# Mutating a minibinder against a death-on-curing toxin

The target is a bacterial death-on-curing family toxin from a type II toxin-antitoxin system.

Target sequence: MSEIIYITNIQEVIDIHKKTIEISGGGTDGIIDIGLLESTIEHIQNDLYYPTFIEKLTHLFFAANKSHCFQDGNKRIAISLGSIFLLKNGYLEAAHRFLYKMETISYHLAAGRIEKEFLQDIIESLVYEDDYSEEIKLKLLDCISPGENNEW

Starting binder sequence: MTREEAYEFADFFYDLLIAPGSEEAKRAFREAVAAGYERNGPKYPVRPLTDEDKERFRRVLRR

Co-folded model of the target and the binder:
């Protein structure tokens, strides 16, 4: 089994957040409660709960996306952490796609339109395929516009 | 992709995503990325980043 390289240093998470605030044109980099992210970066190392790289990446993004660890930048931190995790493990093209594509996913996940099981399918497709599979695209359209007429 | 190309890739993303720390921290990141690519990455070359690629990523993060 390949060795997985983790984000283990909570200071690195704080530095990623500071950069997120800086590059987005400001805001406050204050910390409200870092404990959820500290617990998350430790918990995903447990193969009993997260046996595969995709399950670990999915939970990291999911937990970070729902966290309120910082005063500002909470939506962006999940994307940056996921991209860093991918980069540390050599998935360079997937890290590209993660930065581009996951902002829309983050929005709909926060809105409750995407469940964690589907998020895992989305992330797996994003990591291993150049473009989402047709099945993923169709399911995503259903999730984001179930009661509204879909113009796409 | 060569190890030097992986370093360039890593250096760009470190500067893009992580606040400046020590040079030691940046070197540790680039080594992790290169080692991970050798272990887990695709078996075919990944092209180097262009200036257009870099600007596109900066725009995405500013939104």
């Amino acid at each position: 089994m390949s060795e997985i390289i983790y984000i283990t240093n909570i200071q690195e998470v704080i530095d990623i957040h500071k950069k997120t605030i800086e590059i987005s044109g400001g805001g406050t980099d204050g910390i409200i409660d870092i404990g959820l992210l500290e617990s998350t970066i430790e918990h995903i190392q447990n193969d009993l709960y997260y046996p595969t790289f995709i399950e670990k990446l999915t939970h990291l993004f999911f937990a970070a996306n729902k966290s309120h660890c910082f005063q500002d930048g909470n939506k962006r931190i999940a994307i940056s952490l996921g991209s860093i995790f991918l980069l540390k493990n050599g998935y360079l093209e997937a890290a590209h796609r993660f930065l581009y594509k996951m902002e829309t996913i983050s929005y709909h996940l926060a809105a409750g339109r995407i469940e964690k099981e589907f998020l895992q399918d989305i992330i797996e497709s994003l990591v291993y395929e150049d473009d989402y599979s047709e099945e993923i695209k169709l399911k995503l359209l259903d999730c984001i516009s179930p009661g509204e007429n879909n113009e796409w | 992709m060569t190890r030097e190309e992986a370093y360039e890739f890593a250096d760009f993303f470190y500067d893009l995503l992580i606040a400046p720390g020590s040079e030691e921290a940046k070197r540790a990141f680039r080594e992790a990325v290169a080692a991970g690519y050798e272990r887990n990455g695709p078996k075919y070359p990944v092209r180097p980043l262009t200036d257009e690629d870099k600007e596109r990523f900066r725009r995405v993060l500013r939104r």

Every structure and outcome here is a computed prediction, and none comes from a binding measurement.

## Variant 1

Binder V60 and L61, in helix 3, both make backbone hydrogen bonds to target R76, and L61 rests against I23. Should we prioritize V to S at position 60 with L to F at position 61?

Prediction: There is no particular reason to, as expected binding is about the same. S60 trades its bond for contact with target Y100, while F61 keeps leucine's partners and adds L99. The starting design remains the baseline.

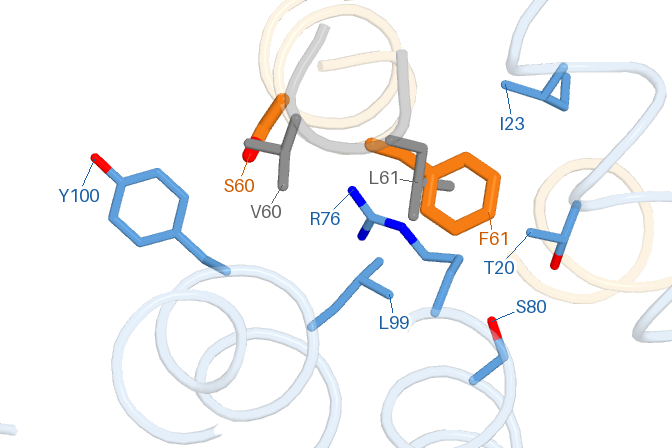
V to S at position 60 and L to F at position 61, old side chains gray and new orange, with target I23, R76, L99 and Y100 in blue. Dashes in these pictures mark polar contacts in a single prediction; the text counts only contacts that most of the models share.

## Variant 2

Binder V46 sits in a loop against target E93. Is V to A at position 46 likely to reinforce the interaction?

Prediction: Yes, the modelled interaction is reinforced, and A46 joins the baseline. Alanine touches target L92 as well as E93. Removing valine's branch beside the backbone may let the loop settle closer.

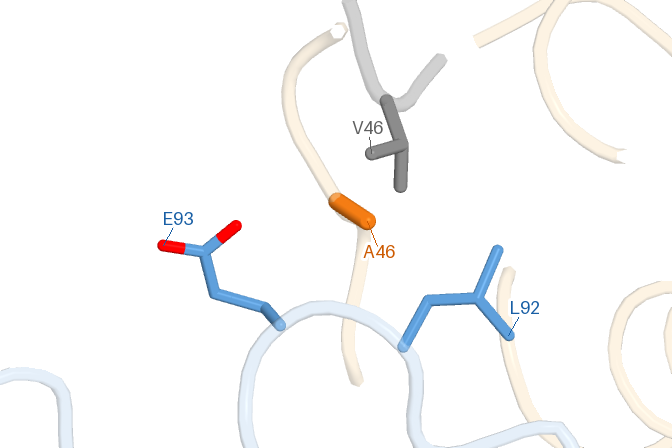
V to A at position 46, beside target L92 and E93.

## Variant 3

In helix 1, binder A6 grazes target L92, and F9 lies against L87 and L92. Does A to V at position 6 with F to Y at position 9 favour binding or disfavour it?

Prediction: The pair favours computed binding, and both mutations are kept. Y9 preserves the ring's packing and adds a hydrogen bond to the target L92 backbone. V6 has no lasting contact, and binder M1 and V33 leave L92. The new hydroxyl is a plausible cause, though it is not tested alone.

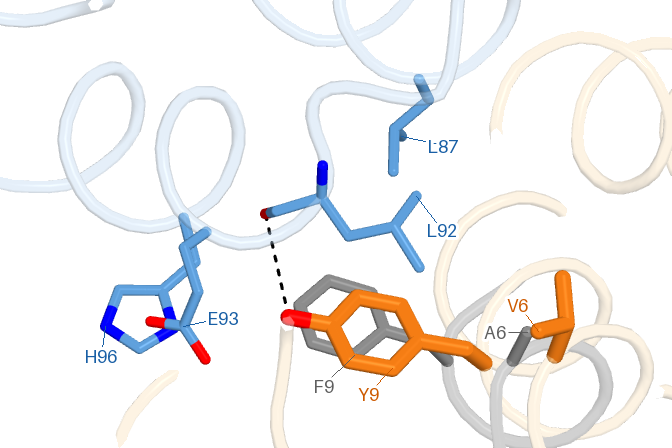
A to V at position 6 and F to Y at position 9, near target L87 and L92.

## Variant 4

Binder R56, in helix 3, leans on target Y100. How would binding shift with R to E at position 56?

Prediction: It would probably not shift, so the baseline stands. Glutamate still meets target Y100, suggesting that this packing tolerates either charge.

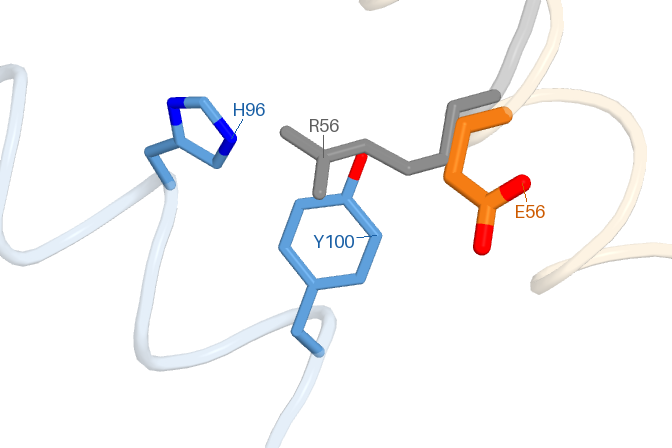
R to E at position 56, with target H96 and Y100.

## Variant 5

In the binder's loops, A19 touches target D15 and shares a backbone-to-backbone hydrogen bond with it, while Y44 meets target Y91 and Y128. Does A to I at position 19 with Y to I at position 44 strengthen binding?

Prediction: No, modelled binding gets weaker, and neither mutation is kept. The old contacts survive, and I19 even adds target K18 and K19, so the contacts do not explain the loss.

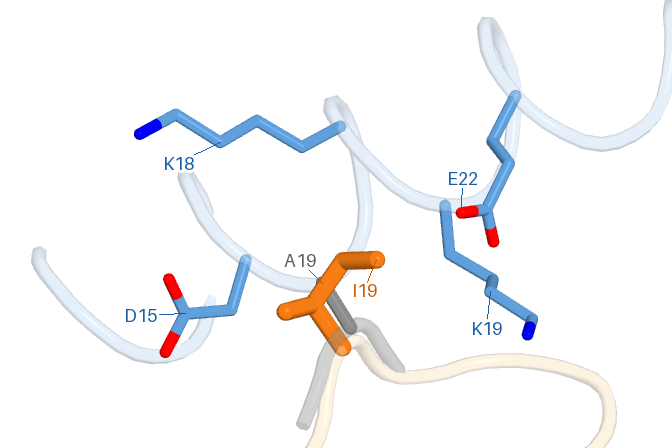
A to I at position 19, near target D15, K18 and K19.

## Variant 6

Binder A46 touches target L92 and E93, and F57 in helix 3 lies against target H96, L99 and Y100. What's the verdict on A to K at position 46 with F to L at position 57?

Prediction: Unfavourable, with weaker binding expected, so the baseline holds. L57 keeps the same partners, but K46 loses target L92, and binder R47 loses its backbone hydrogen bond to E93. Lysine may unsettle the loop, although either mutation could contribute.

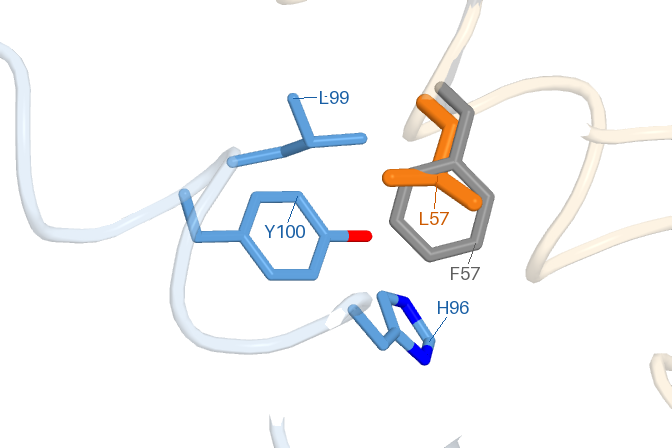
F to L at position 57, among target H96, L99 and Y100.

## Variant 7

Binder L16, in helix 1, brushes target K19, I23 and L99, while L61 contacts I23 and hydrogen-bonds to R76. Should we prioritize L to V at position 16 with L to M at position 61?

Prediction: Nothing argues for it, since computed binding hardly changes, and the baseline stays. V16 remains marginal. M61 holds target I23 without the R76 bond, which therefore looks dispensable.

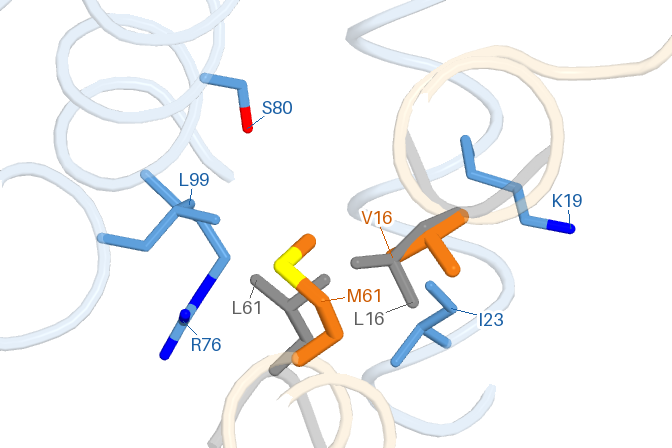
L to V at position 16 and L to M at position 61, with target K19, I23 and R76.

## Variant 8

Binder A46 sits against target L92 and E93, and R62 in helix 3 against target I23. Is A to K at position 46 with R to M at position 62 likely to reinforce the interaction?

Prediction: No, it is likely undermined, and both mutations are dropped. K46 finds no stable partner, M62 only skims target I23, and binder R47 again loses its bond to E93. The repetition points toward lysine without isolating it.

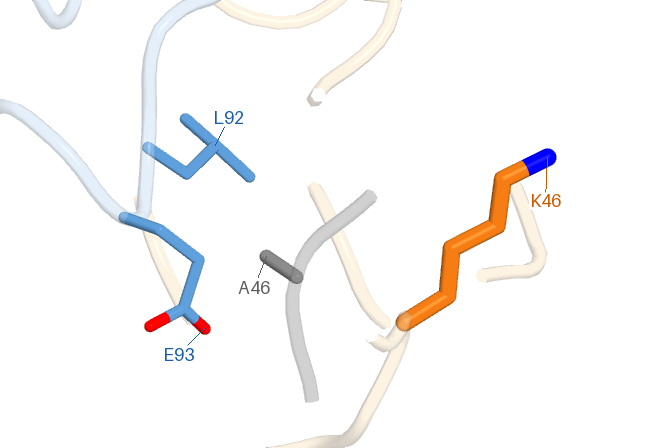
A to K at position 46, with target L92 and E93.

## Variant 9

Binder loop residue I18 contacts target D15, I16 and I84, while L61 meets I23 and bonds to R76. Does I to S at position 18 with L to M at position 61 favour binding or disfavour it?

Prediction: It favours modelled binding, and both mutations enter the baseline. S18 only brushes the target, M61 lies against target I23 and R76, and binder A19 gains contact with target K18. Since M61 brings no gain in variant 7, serine may be helping the loop settle, but the credit cannot be divided.

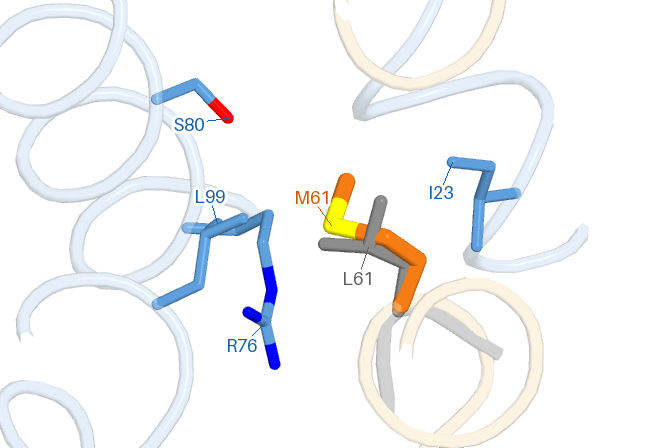
L to M at position 61, near target I23 and R76.

## Variant 10

Binder A19 now touches target D15 and K18 and retains its backbone bond to D15. Binder R56 both contacts and hydrogen-bonds to target Y100. How would binding shift with A to I at position 19 and R to E at position 56?

Prediction: It would likely weaken, so the baseline is unchanged. I19 gives up the backbone bond and moves to target E12 and I84, while E56 touches Y100 without bonding to it. Either lost bond could matter.

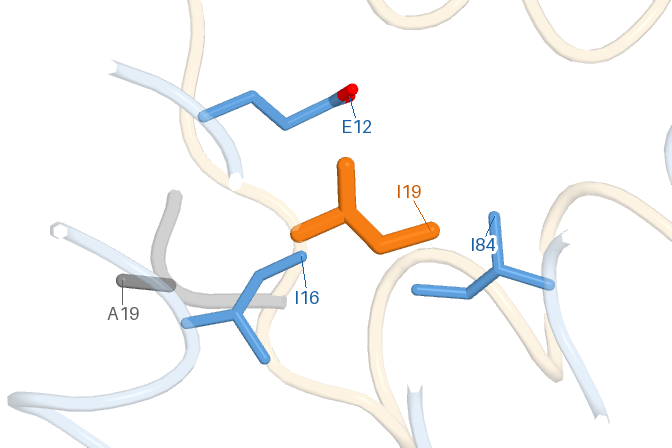
A to I at position 19, with the old binder overlaid on the new pose near target E12, I16 and I84.

## Variant 11

Take binder A19 again, beside target K18 and bonded to target D15. Does A to I at position 19 alone strengthen binding?

Prediction: No, expected binding is weaker, and alanine stays. I19 shifts to target I84, losing its backbone bond, and binder D15 loses its own to target K19. This time the mutation is isolated. All the variants carrying I19 fare worse, suggesting that a bulky, branched side chain suits this loop poorly.

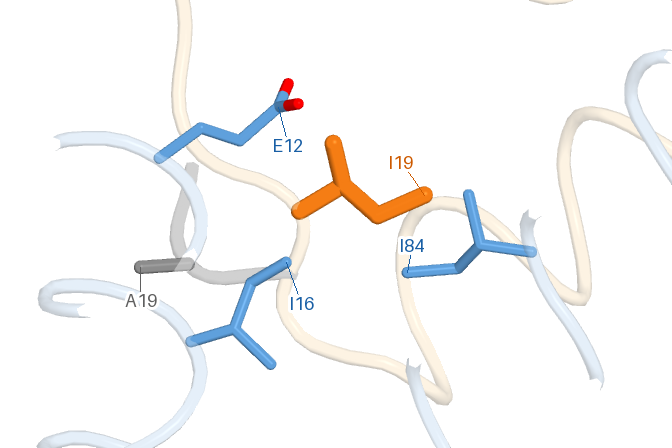
A to I at position 19, with the old binder superimposed on the new pose beside target E12, I16 and I84.

## Variant 12

Binder Y37, in helix 2, covers target G90 and L92. What's the verdict on Y to H at position 37?

Prediction: Unfavourable, as computed binding falls, so tyrosine stays. H37 scarcely reaches either partner, and binder R47 loses its bond to target E93, although binder Y9 and F13 gain contact with H96. The smaller, more polar ring probably covers this patch less well.

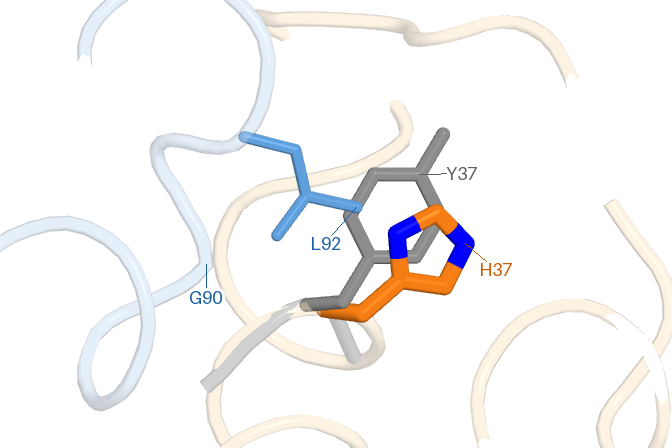
Y to H at position 37, beside target G90 and L92.

## Variant 13

Binder A46 contacts target L92 and E93, while the terminal R63 grazes target R76, Y100 and E103. Should we prioritize A to F at position 46 with R to A at position 63?

Prediction: There is little reason to, with modelled binding about level, and neither is adopted. F46 keeps alanine's partners, and A63 makes no lasting contact. Position 46 apparently has room for a ring, so size alone does not explain its preferences.

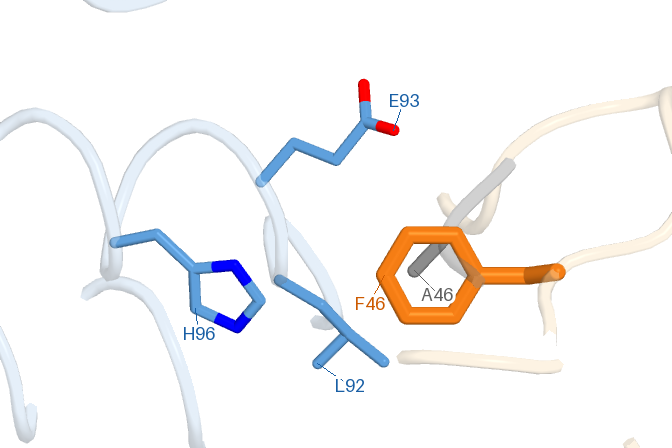
A to F at position 46, with target L92, E93 and H96.

## Variant 14

Binder P42, in helix 2, has no stable target contact, while F57 meets target H96, L99 and Y100. Is P to E at position 42 with F to L at position 57 likely to reinforce the interaction?

Prediction: Yes, it is likely reinforced, and the pair becomes part of the baseline. E42 stays off the target, L57 contacts target H96, L99 and Y100, and binder D53 reaches H96. Leucine may fit better, or replacing proline may ease the helix, but the two effects are not separated.

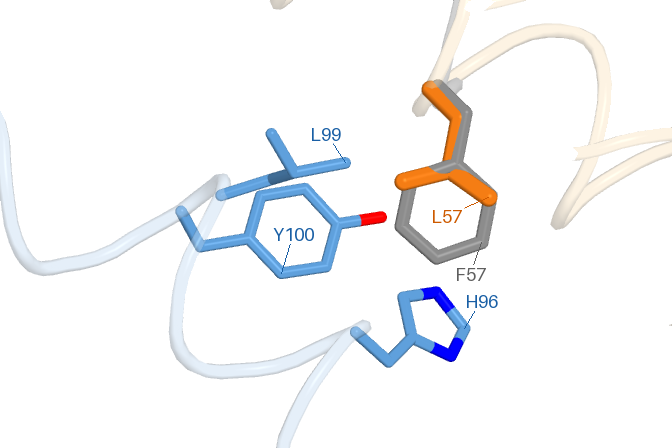
F to L at position 57, against target H96, L99 and Y100.

## Variant 15

Binder R39, in helix 2, hydrogen-bonds to the backbone of target E3. Does R to P at position 39 favour binding or disfavour it?

Prediction: It strongly disfavours computed binding and is discarded. The binder can no longer be placed reliably, so its contacts are unknown. Proline lacks the backbone hydrogen that a helix uses for bonding and may distort helix 2.

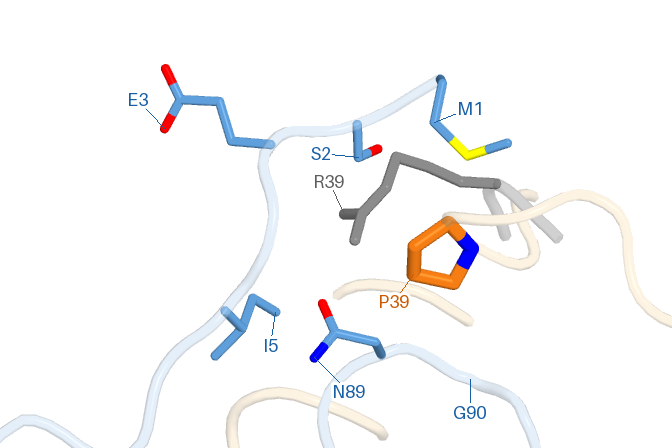
R to P at position 39, with target S2, E3 and N89.

## Variant 16

Binder R39 bonds to the target E3 backbone, and its neighbour N40 bonds to the target N89 backbone and touches Y91. How would binding shift with R to Y at position 39 and N to S at position 40?

Prediction: It would probably stay put, as does the baseline. Y39 exchanges the bond for packing against target M1 and S2, while S40 keeps the N89 bond and touches G90. Serine seems able to fill asparagine's polar role.

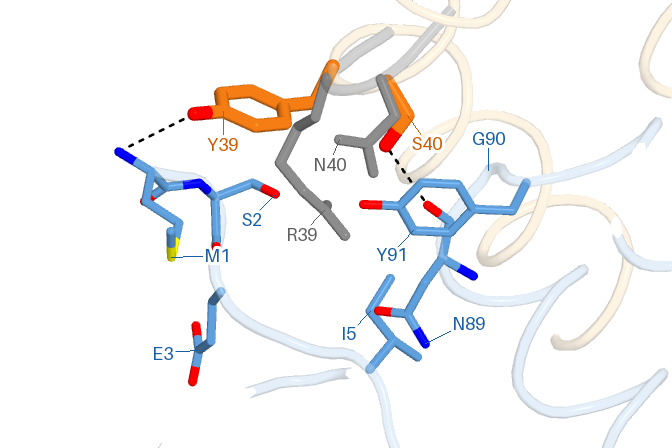
R to Y at position 39 and N to S at position 40, near target M1, S2, N89 and G90.

## Variant 17

Binder R39 still holds its bond to target E3. Does R to Q at position 39 strengthen binding?

Prediction: No, expected binding stays about the same, and arginine remains. Q39 keeps the bond and touches target S2, suggesting that a positive charge is unnecessary here.

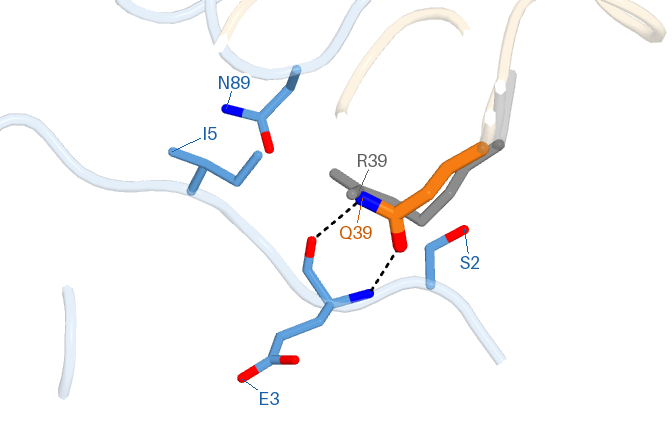
R to Q at position 39, beside target S2 and E3.

## Variant 18

Binder G36, in helix 2, lightly touches target K88, N89 and G90. What's the verdict on G to S at position 36?

Prediction: Neutral, with modelled binding essentially unchanged, so glycine stays. S36 hydrogen-bonds to the target K88 backbone and contacts N89, but binder R39 loses its bond to E3. The gain and loss may cancel.

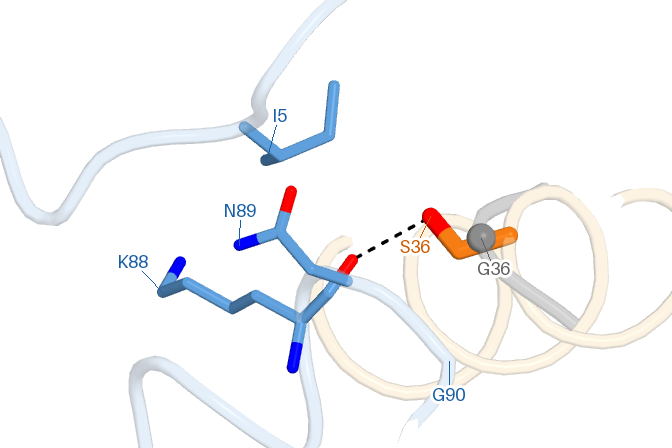
G to S at position 36, with target K88, N89 and G90.

## What does this target want from a binder?

The best design is variant 14, predicted to bind far better than the start. It carries V6, Y9, S18, E42, A46, L57 and M61.

Final sequence: MTREEVYEYADFFYDLLSAPGSEEAKRAFREAVAAGYERNGEKYPARPLTDEDKERLRRVMRR

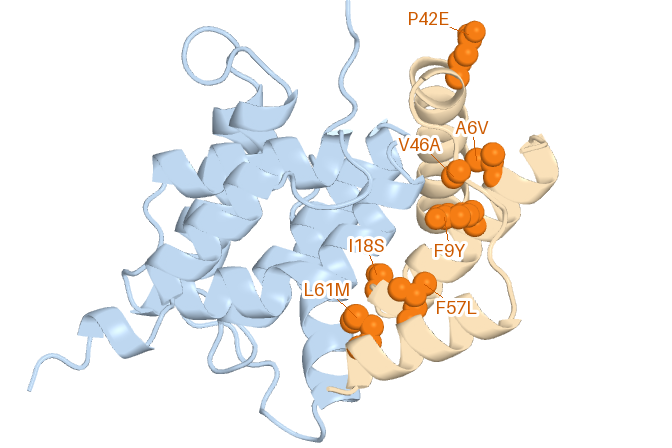
The final complex, with the target pale blue, the binder pale orange and the mutated side chains as orange spheres.

The predictions favour a hydrophobic face, with binder Y9, F13, L17, F29, V33 and Y37 covering target I84, L87, L92 and L99. Helix 3 extends it with sizeable nonpolar residues at position 57, against target H96, L99 and Y100, and at position 61, against I23.

Around that face, they favour hydrogen bonds to the target backbone, from binder Y9 to L92, A19 to D15, and a small polar residue at position 40 to N89. Alanine suits both position 19 and position 46, though the latter also tolerates phenylalanine. Positions 39 and 56 do not appear to need a positive charge.

The predictions argue against isoleucine at binder position 19, histidine at 37, probably lysine at 46, and above all proline at 39.